# Designing an antibody against a HicA family toxin

The target is a HicA family toxin from a type II toxin-antitoxin system. The binder, an antibody Fv, meets one face of a helix and the long loop region that follows it. All structures and outcomes here come from computation, with no experiment behind them.

Target: MPKWKPCKRRVFIKKLVQLDFNVPEPGGRHFYMRHGTKVLTIPTNDEYSVPLLKMMIKELEKLIGRTITLEEWDKL

Starting Fv: VH: EVQLVESGGALVQPGRSLRLSCAASGFTFSNRIMHWVRQAPGKGLEWVSGISSDGSKTGYADSVKGRFTISRDNAKNSLYLQVNSLRAEDTALYYCVKDLGLYQSGSLFLAYLEYWGQGTLVTVSS VL: DIVMTQFPLSLPVTPGEPASISCRSSQSLQDRNGNLFLDWYLQKPGQSPQLLIYLGSIRASGVPDRFSGSGSGTDFTLKISRVEAEDVGVYYCMQNLQRSTFGQGTRLEIK

A model of the two together, with the target as the first chain:
């Protein structure tokens, strides 16, 4: 049974690019990545713990309007 | 499979003009920032120009500004570079390049030069 | 424009050994959130360039994990943990904080 595991920030960003988020942009007060007209704020941690990752996945799901399974996330 | 096929390079005299073309396939051309990058024979790389996905914003290197014009036709999945008033220093292999990013923000291009064509050679010589 | 300076210009290596290529910018490429607006490209002999690393440390799709990028401010490093014969070519850094400019290239060769 696959399980959620900690995720490096650089890996998280790469997976978001695969989910049609734009690359990060300079000059903002906060670090974020765009998906259409919506933005997802990206914490500056080098690695995301499982609890933090799950919170971020929930925010991501709200933004894109669908669920992301562990299988889909690992495949990215 | 992403394919970028450049054409239109030629041997020309200084002061002449060429139109470079790039036929794109294997991705959604209309939502990608596109670029031209050139490489003089035996030399390094120089970013030349970029264009937003809808064509509404363009950027140019100082060395070509006022002489070169980037454009795109999203219905034909094609990128263009009109190169006018050519000089010897414009001699280079010109690459069509697909950006990793989808949208330009602000006035600057965040060039992430993901996929490159094979290039088309422009030689400017008397 | 931001000037990018690479060193060394030529880097002979033995297969299986590590390699390190440095890049320096004329001004900081780091934004207020710590993002590094620095990419690395490889041009293998006879081929078009390919993207290796973006945002200072993120490997592009299909790039082996023996490649890693790091740096801060104006100083950046590309490392190859174990050089393979297929890694030969010219490595370029490029800043994209402003109008993109490339370093002059580092030629990696098997000695």
């Amino acid at each position: 049974m696959p399980k959620w595991k900690p995720c490096k920030r650089r890996v998280f960003i790469k997976k978001l690019v695969q989910l049609d988020f734009n690359v990060p942009e300079p000059g903002g007060r906060h670090f974020y990545m765009r998906h259409g007209t919506k933005v997802l704020t990206i914490p500056t941690n080098d690695e995301y713990s499982v609890p933090l990752l799950k919170m971020m996945i929930k925010e991501l799901e709200k933004l894109i309007g669908r669920t992301i399974t562990l299988e889909e996330w690992d495949k990215l | 499979e992403v394919q970028l096929v450049e054409s239109g390079g030629a041997l020309v005299q200084p002061g002449r003009s060429l139109r470079l073309s790039c036929a794109a396939s294997g991705f959604t051309f209309s939502n990608r920032i596109m670029h031209w990058v050139r490489q003089a024979p035996g030399k390094g790389l120089e970013w030349v120009s970029g264009i937003s996905s809808d064509g509404s914003k363009t950027g140019y290197a100082d060395s070509v500004k006022g002489r070169f014009t980037i454009s795109r036709d999203n219905a034909k999945n094609s990128l263009y570079l009109q190169v006018n008033s050519l000089r010897a220093e414009d001699t280079a292999l010109y690459y069509c390049v697909k950006d990793l990013g989808l949208y330009q923000s602000g006035s600057l291009f965040l060039a992430y030069l993901e996929y490159w064509g094979q290039g088309t050679l422009v030689t400017v010589s008397s | 424009d931001i000037v990018m300076t690479q060193f060394p210009l030529s880097l002979p290596v033995t297969p299986g050994e590590p390699a390190s290529i440095s890049c320096r910018s004329s001004q900081s490429l780091q934004d207020r959130n710590g993002n590094l607006f620095l990419d690395w490209y490889l041009q293998k002999p006879g081929q078009s360039p390919q993207l290796l690393i973006y945002l200072g440390s993120i490997r592009a799709s299909g790039v082996p994990d023996r490649f890693s990028g790091s740096g801060s401010g104006t100083d950046f490093t590309l490392k190859i943990s174990r050089v393979e014969a297929e890694d030969v070519g010219v490595y370029y850094c490029m800043q994209n904080l402003q109008r993109s400019t490339f370093g002059q290239g580092t030629r990696l060769e098997i000695k």

Binder residues are marked HC (heavy chain) or LC (light chain), and unmarked residues are the target's. Numbering is sequential along each chain. Each mutant is built on and compared with the template, the best design so far.

## CDR-L1 and CDR-L2

What does LC F37Y + LC I58M do?

Result: Predicted binding is much weaker, and the template stays. LC F37 lies against E25 and P26, and LC I58 against R10, I13 and K14 on the helix. The mutant has no reliable pose, so contacts cannot show which edit is responsible.

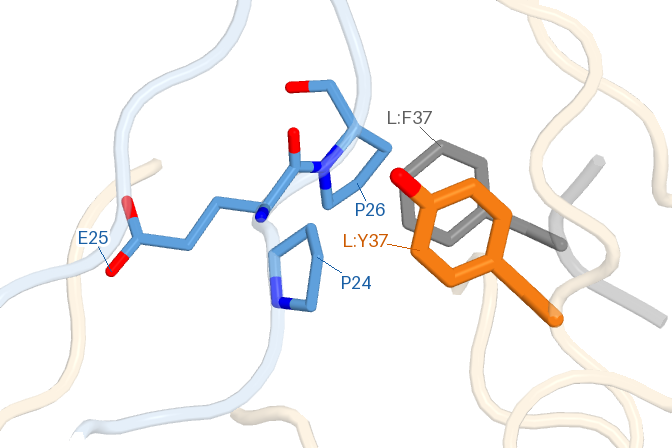
LC F37Y near target P24, E25 and P26, with the old side chain gray, the new one orange and target residues blue. The close-ups each come from a single predicted structure, whose polar contacts are dashed; the text counts only contacts that most of the models share.

How does LC L55R + LC I58T fare?

Result: The pair is expected to hurt badly and is dropped. Again the pose is uncertain. Arginine replaces a leucine resting on P24, possibly bringing positive charge too near the basic helix, while threonine offers that helix less hydrophobic surface.

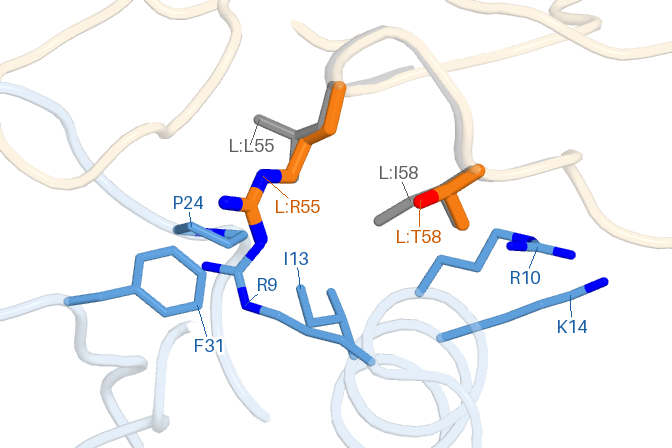
LC L55R + LC I58T, laid onto the template's pose, near target R9, R10, I13, K14 and P24.

## CDR-H3 and CDR-L1 along the target loop

What comes of HC L102F + HC G106I?

Result: Predicted binding is stronger, and this mutant becomes the template. HC F102 keeps leucine's contact with D20 and its backbone hydrogen bond to N22. HC I106 reaches E25 and R34, where glycine had no steady contact, and LC Y54 and LC L55 now touch V23. The added packing may outweigh lost contacts, including those of HC Y103 with N22.

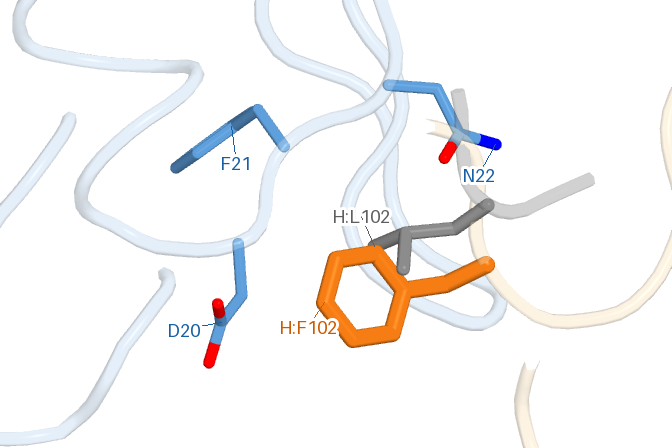
HC L102F beside target D20, F21 and N22.

What about LC N33T + LC F37Y?

Result: These edits are predicted to be beneficial, and both are carried forward. LC T33 gives up asparagine's hydrogen bond to the G28 backbone but retains the backbone bond to R9 and lies against H30 and F31. LC Y37 still covers E25 and P26 and adds a hydrogen bond to the E25 backbone, which phenylalanine's ring cannot make. Tyrosine's earlier setback may therefore reflect LC I58M or the older template.

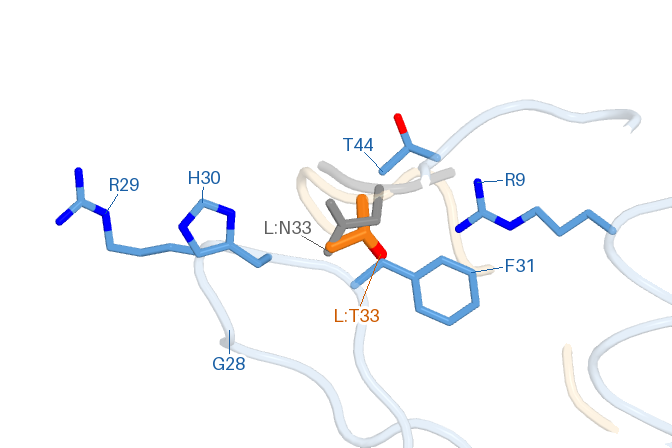
LC N33T near target R9, G28, H30 and F31.

How does HC G101N + HC L108N compare?

Result: The pair is expected to help and enters the template. Glycine only grazes N22, whereas HC N101 fits against N22 and V23 and hydrogen-bonds to the V23 backbone. HC position 108 has no steady contact either way, so asparagine 101 is the likelier contributor, though it is not tested alone.

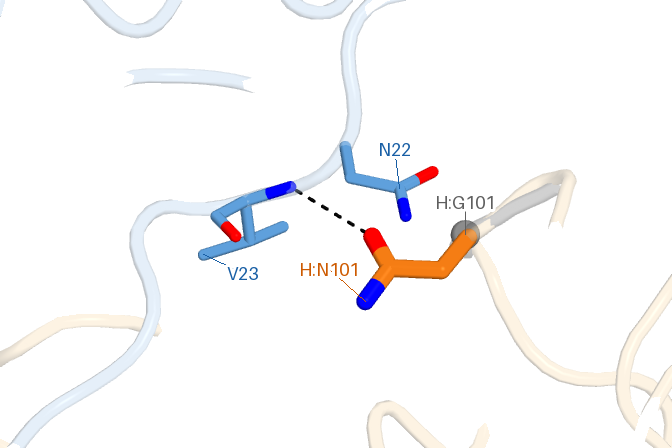
HC G101N beside target N22 and V23.

What happens with HC N101A + LC T33N?

Result: Predicted binding is far weaker, so neither edit is kept. Alanine has no polar side chain for the V23 bond and hardly reaches the loop. The restored LC N33 only brushes its neighbors and lacks the R9 bond, and LC Y37 also lets go of E25.

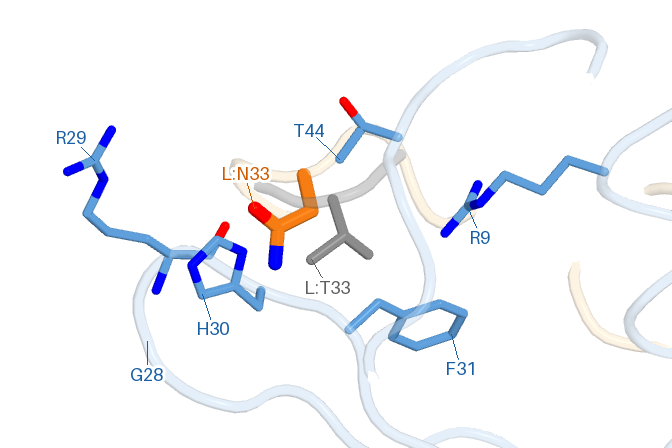
LC T33N near target R9, G28, R29, H30, F31 and T44.

What is the effect of HC Y112N + LC Y37P?

Result: It is predicted to be strongly deleterious, and the template stands. HC N112 scarcely touches V23, which tyrosine covered. Proline, with no aromatic ring or hydroxyl, loses both E25 and P26, and the bond from LC N35 to R9 disappears too.

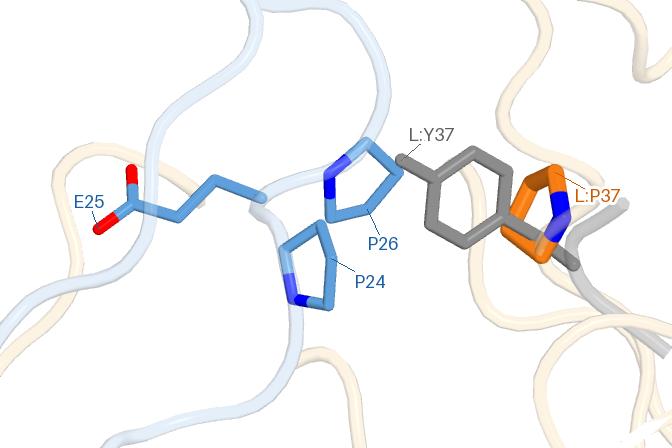
LC Y37P beside target P24, E25 and P26.

And LC N35Q + LC Y37H?

Result: This mutant is expected to hurt considerably and is set aside. The longer glutamine rests on F31 instead of bonding to R9, and LC T33 loses its R9 bond as well. Histidine keeps P26 but seems too short to reach the E25 backbone.

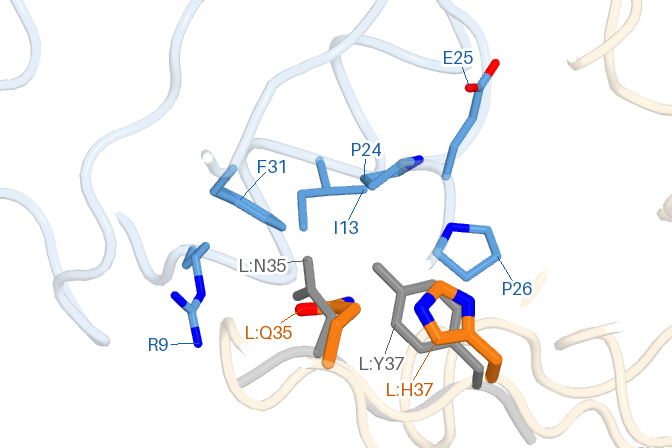
LC N35Q + LC Y37H near target R9, E25, P26 and F31.

## Around target R9 and N22

What does HC Y112N + LC G34R change?

Result: The pair is predicted to be neutral and is not adopted. Where glycine only skims R9, LC R34 forms a salt bridge with D46 and a hydrogen bond to the T44 backbone. Repulsion from nearby R9 may offset these gains. HC N112 holds on to V23 this time, hinting that proline was the larger problem in the earlier pairing.

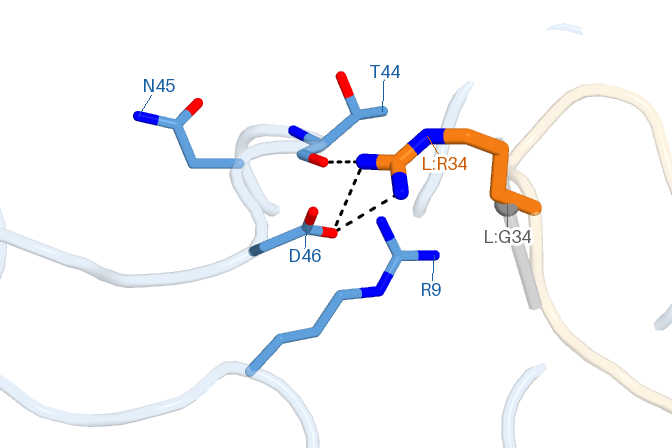
LC G34R among target R9, T44 and D46.

How does HC F102M + LC N35Y turn out?

Result: Predicted binding is much weaker, leaving the template unchanged. Methionine still touches D20 but loses the backbone bond to N22. Bulky LC Y35 trades the R9 bond for packing on I13 and P24. HC L100 and HC N101 lose their packing on V23, and a new salt bridge from HC R32 to D20 apparently cannot compensate.

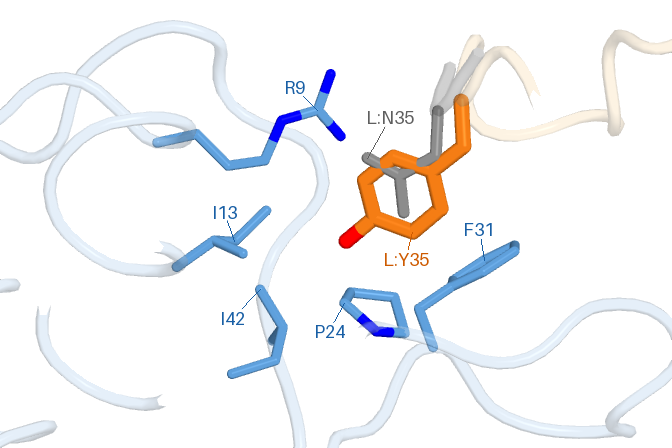
LC N35Y near target R9, I13 and P24.

What follows from HC Y103L + LC Y37L?

Result: The edits are predicted to be highly deleterious and are discarded. HC L103 loses tyrosine's backbone bond to N22 and its contact with G36. LC L37 retains only P26, with no hydroxyl to offer E25, and LC T33 slips off R9 and F31.

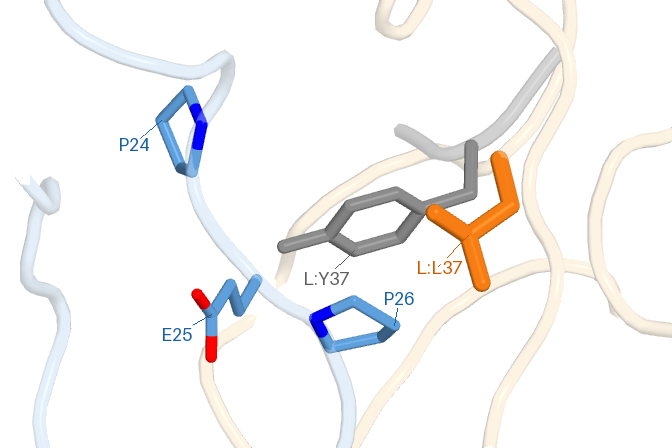
LC Y37L beside target P24, E25 and P26.

What about HC Y103L + LC I58L?

Result: Predicted binding is weaker, and the template remains. LC L58 touches the same helix residues as isoleucine. HC L103 reaches G36 but again lacks the N22 bond, suggesting that tyrosine helps position this stretch of backbone.

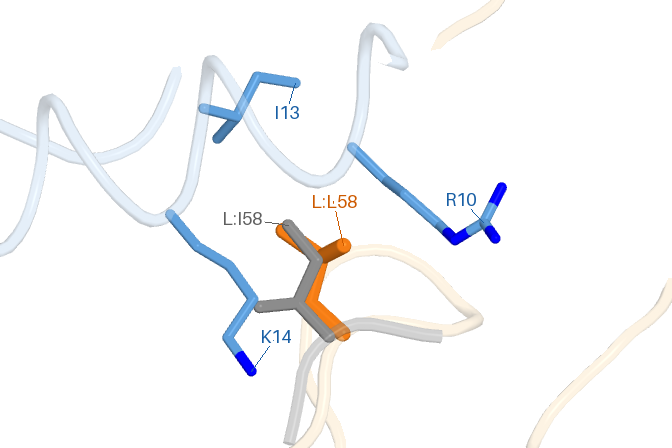
LC I58L against target R10, I13 and K14.

How does HC N101S + LC T33I fare?

Result: Together they are expected to hurt severely and are not kept. The shorter serine touches N22 but loses V23. Isoleucine packs against F31 and T44, yet neither it nor LC N35 bonds to R9, perhaps because the extra bulk shifts CDR-L1.

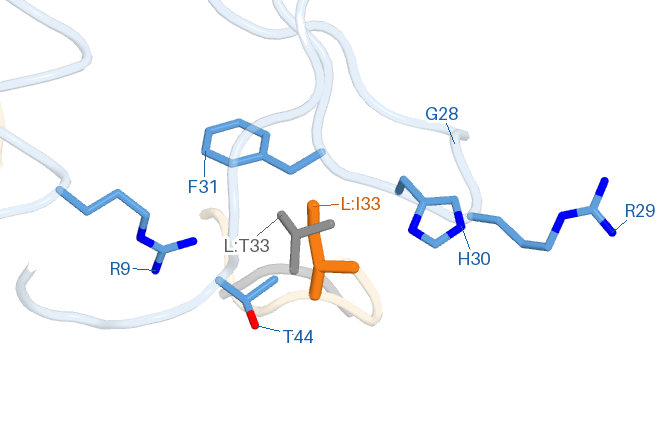
LC T33I near target R9, F31 and T44.

## Around target P26

What does HC S107K + LC L97V do?

Result: Predicted binding is about the same, so the template is retained. Neither residue at HC position 107 steadily contacts the target. The shorter valine in CDR-L3 almost loses leucine's contact with P26, which suggests that this contact matters little.

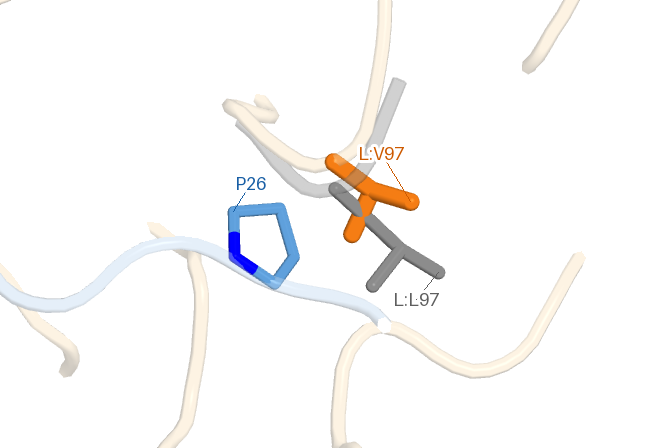
LC L97V beside target P26.

What is the outcome of HC N101S + LC Y37F?

Result: The pair is predicted to be deleterious and is left out. Serine bonds to the V23 backbone here but no longer packs against that residue. Phenylalanine covers P24, E25 and P26 without the E25 hydrogen bond. Either loss could contribute.

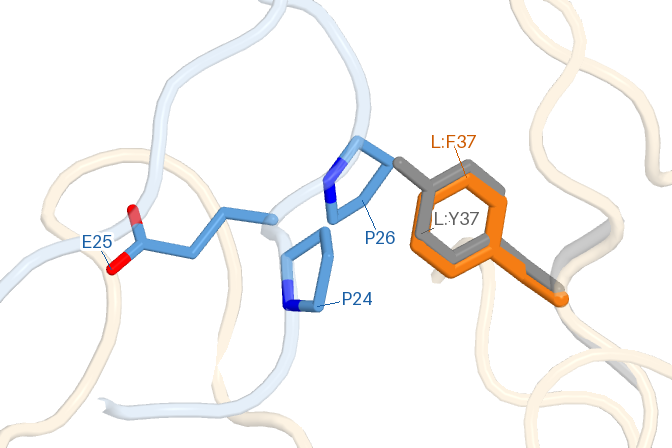
LC Y37F against target P24, E25 and P26.

## What this target wants

The best design carries HC G101N + L102F + G106I + L108N and LC N33T + F37Y. Its modelled interface is confident, and its predicted binding is far stronger than the starting design's.

Final Fv: VH: EVQLVESGGALVQPGRSLRLSCAASGFTFSNRIMHWVRQAPGKGLEWVSGISSDGSKTGYADSVKGRFTISRDNAKNSLYLQVNSLRAEDTALYYCVKDLNFYQSISNFLAYLEYWGQGTLVTVSS VL: DIVMTQFPLSLPVTPGEPASISCRSSQSLQDRTGNLYLDWYLQKPGQSPQLLIYLGSIRASGVPDRFSGSGSGTDFTLKISRVEAEDVGVYYCMQNLQRSTFGQGTRLEIK

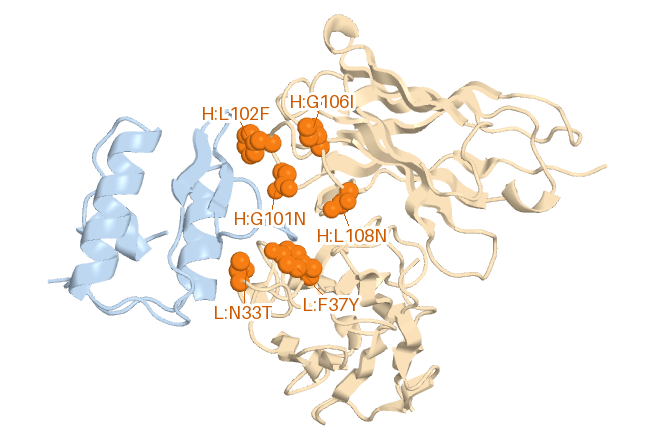
The final complex, with the target pale blue, the binder pale orange and side chains that differ from the start as orange spheres.

The predictions favor a binder that combines packing with hydrogen bonds along the loop from N22 to P26. Asparagine at HC 101 and tyrosine at LC 37 each supply both, bonding to the backbones of V23 and E25. The aromatic residues HC F102 and HC Y103 hold N22 through their own backbones. Compact polar residues, LC T33 and LC N35, suit R9, while hydrophobic LC L55 and LC I58 cover the helix. Because the edits come in pairs, each preference is an inference.

The predictions argue against shrinking HC 101, removing the tyrosine at LC 37 or HC 103, and enlarging LC 33 or LC 35. Arginine near the basic helix brings no predicted gain, and new contacts seem a poor trade for the hydrogen bonds to R9, N22, V23 and E25.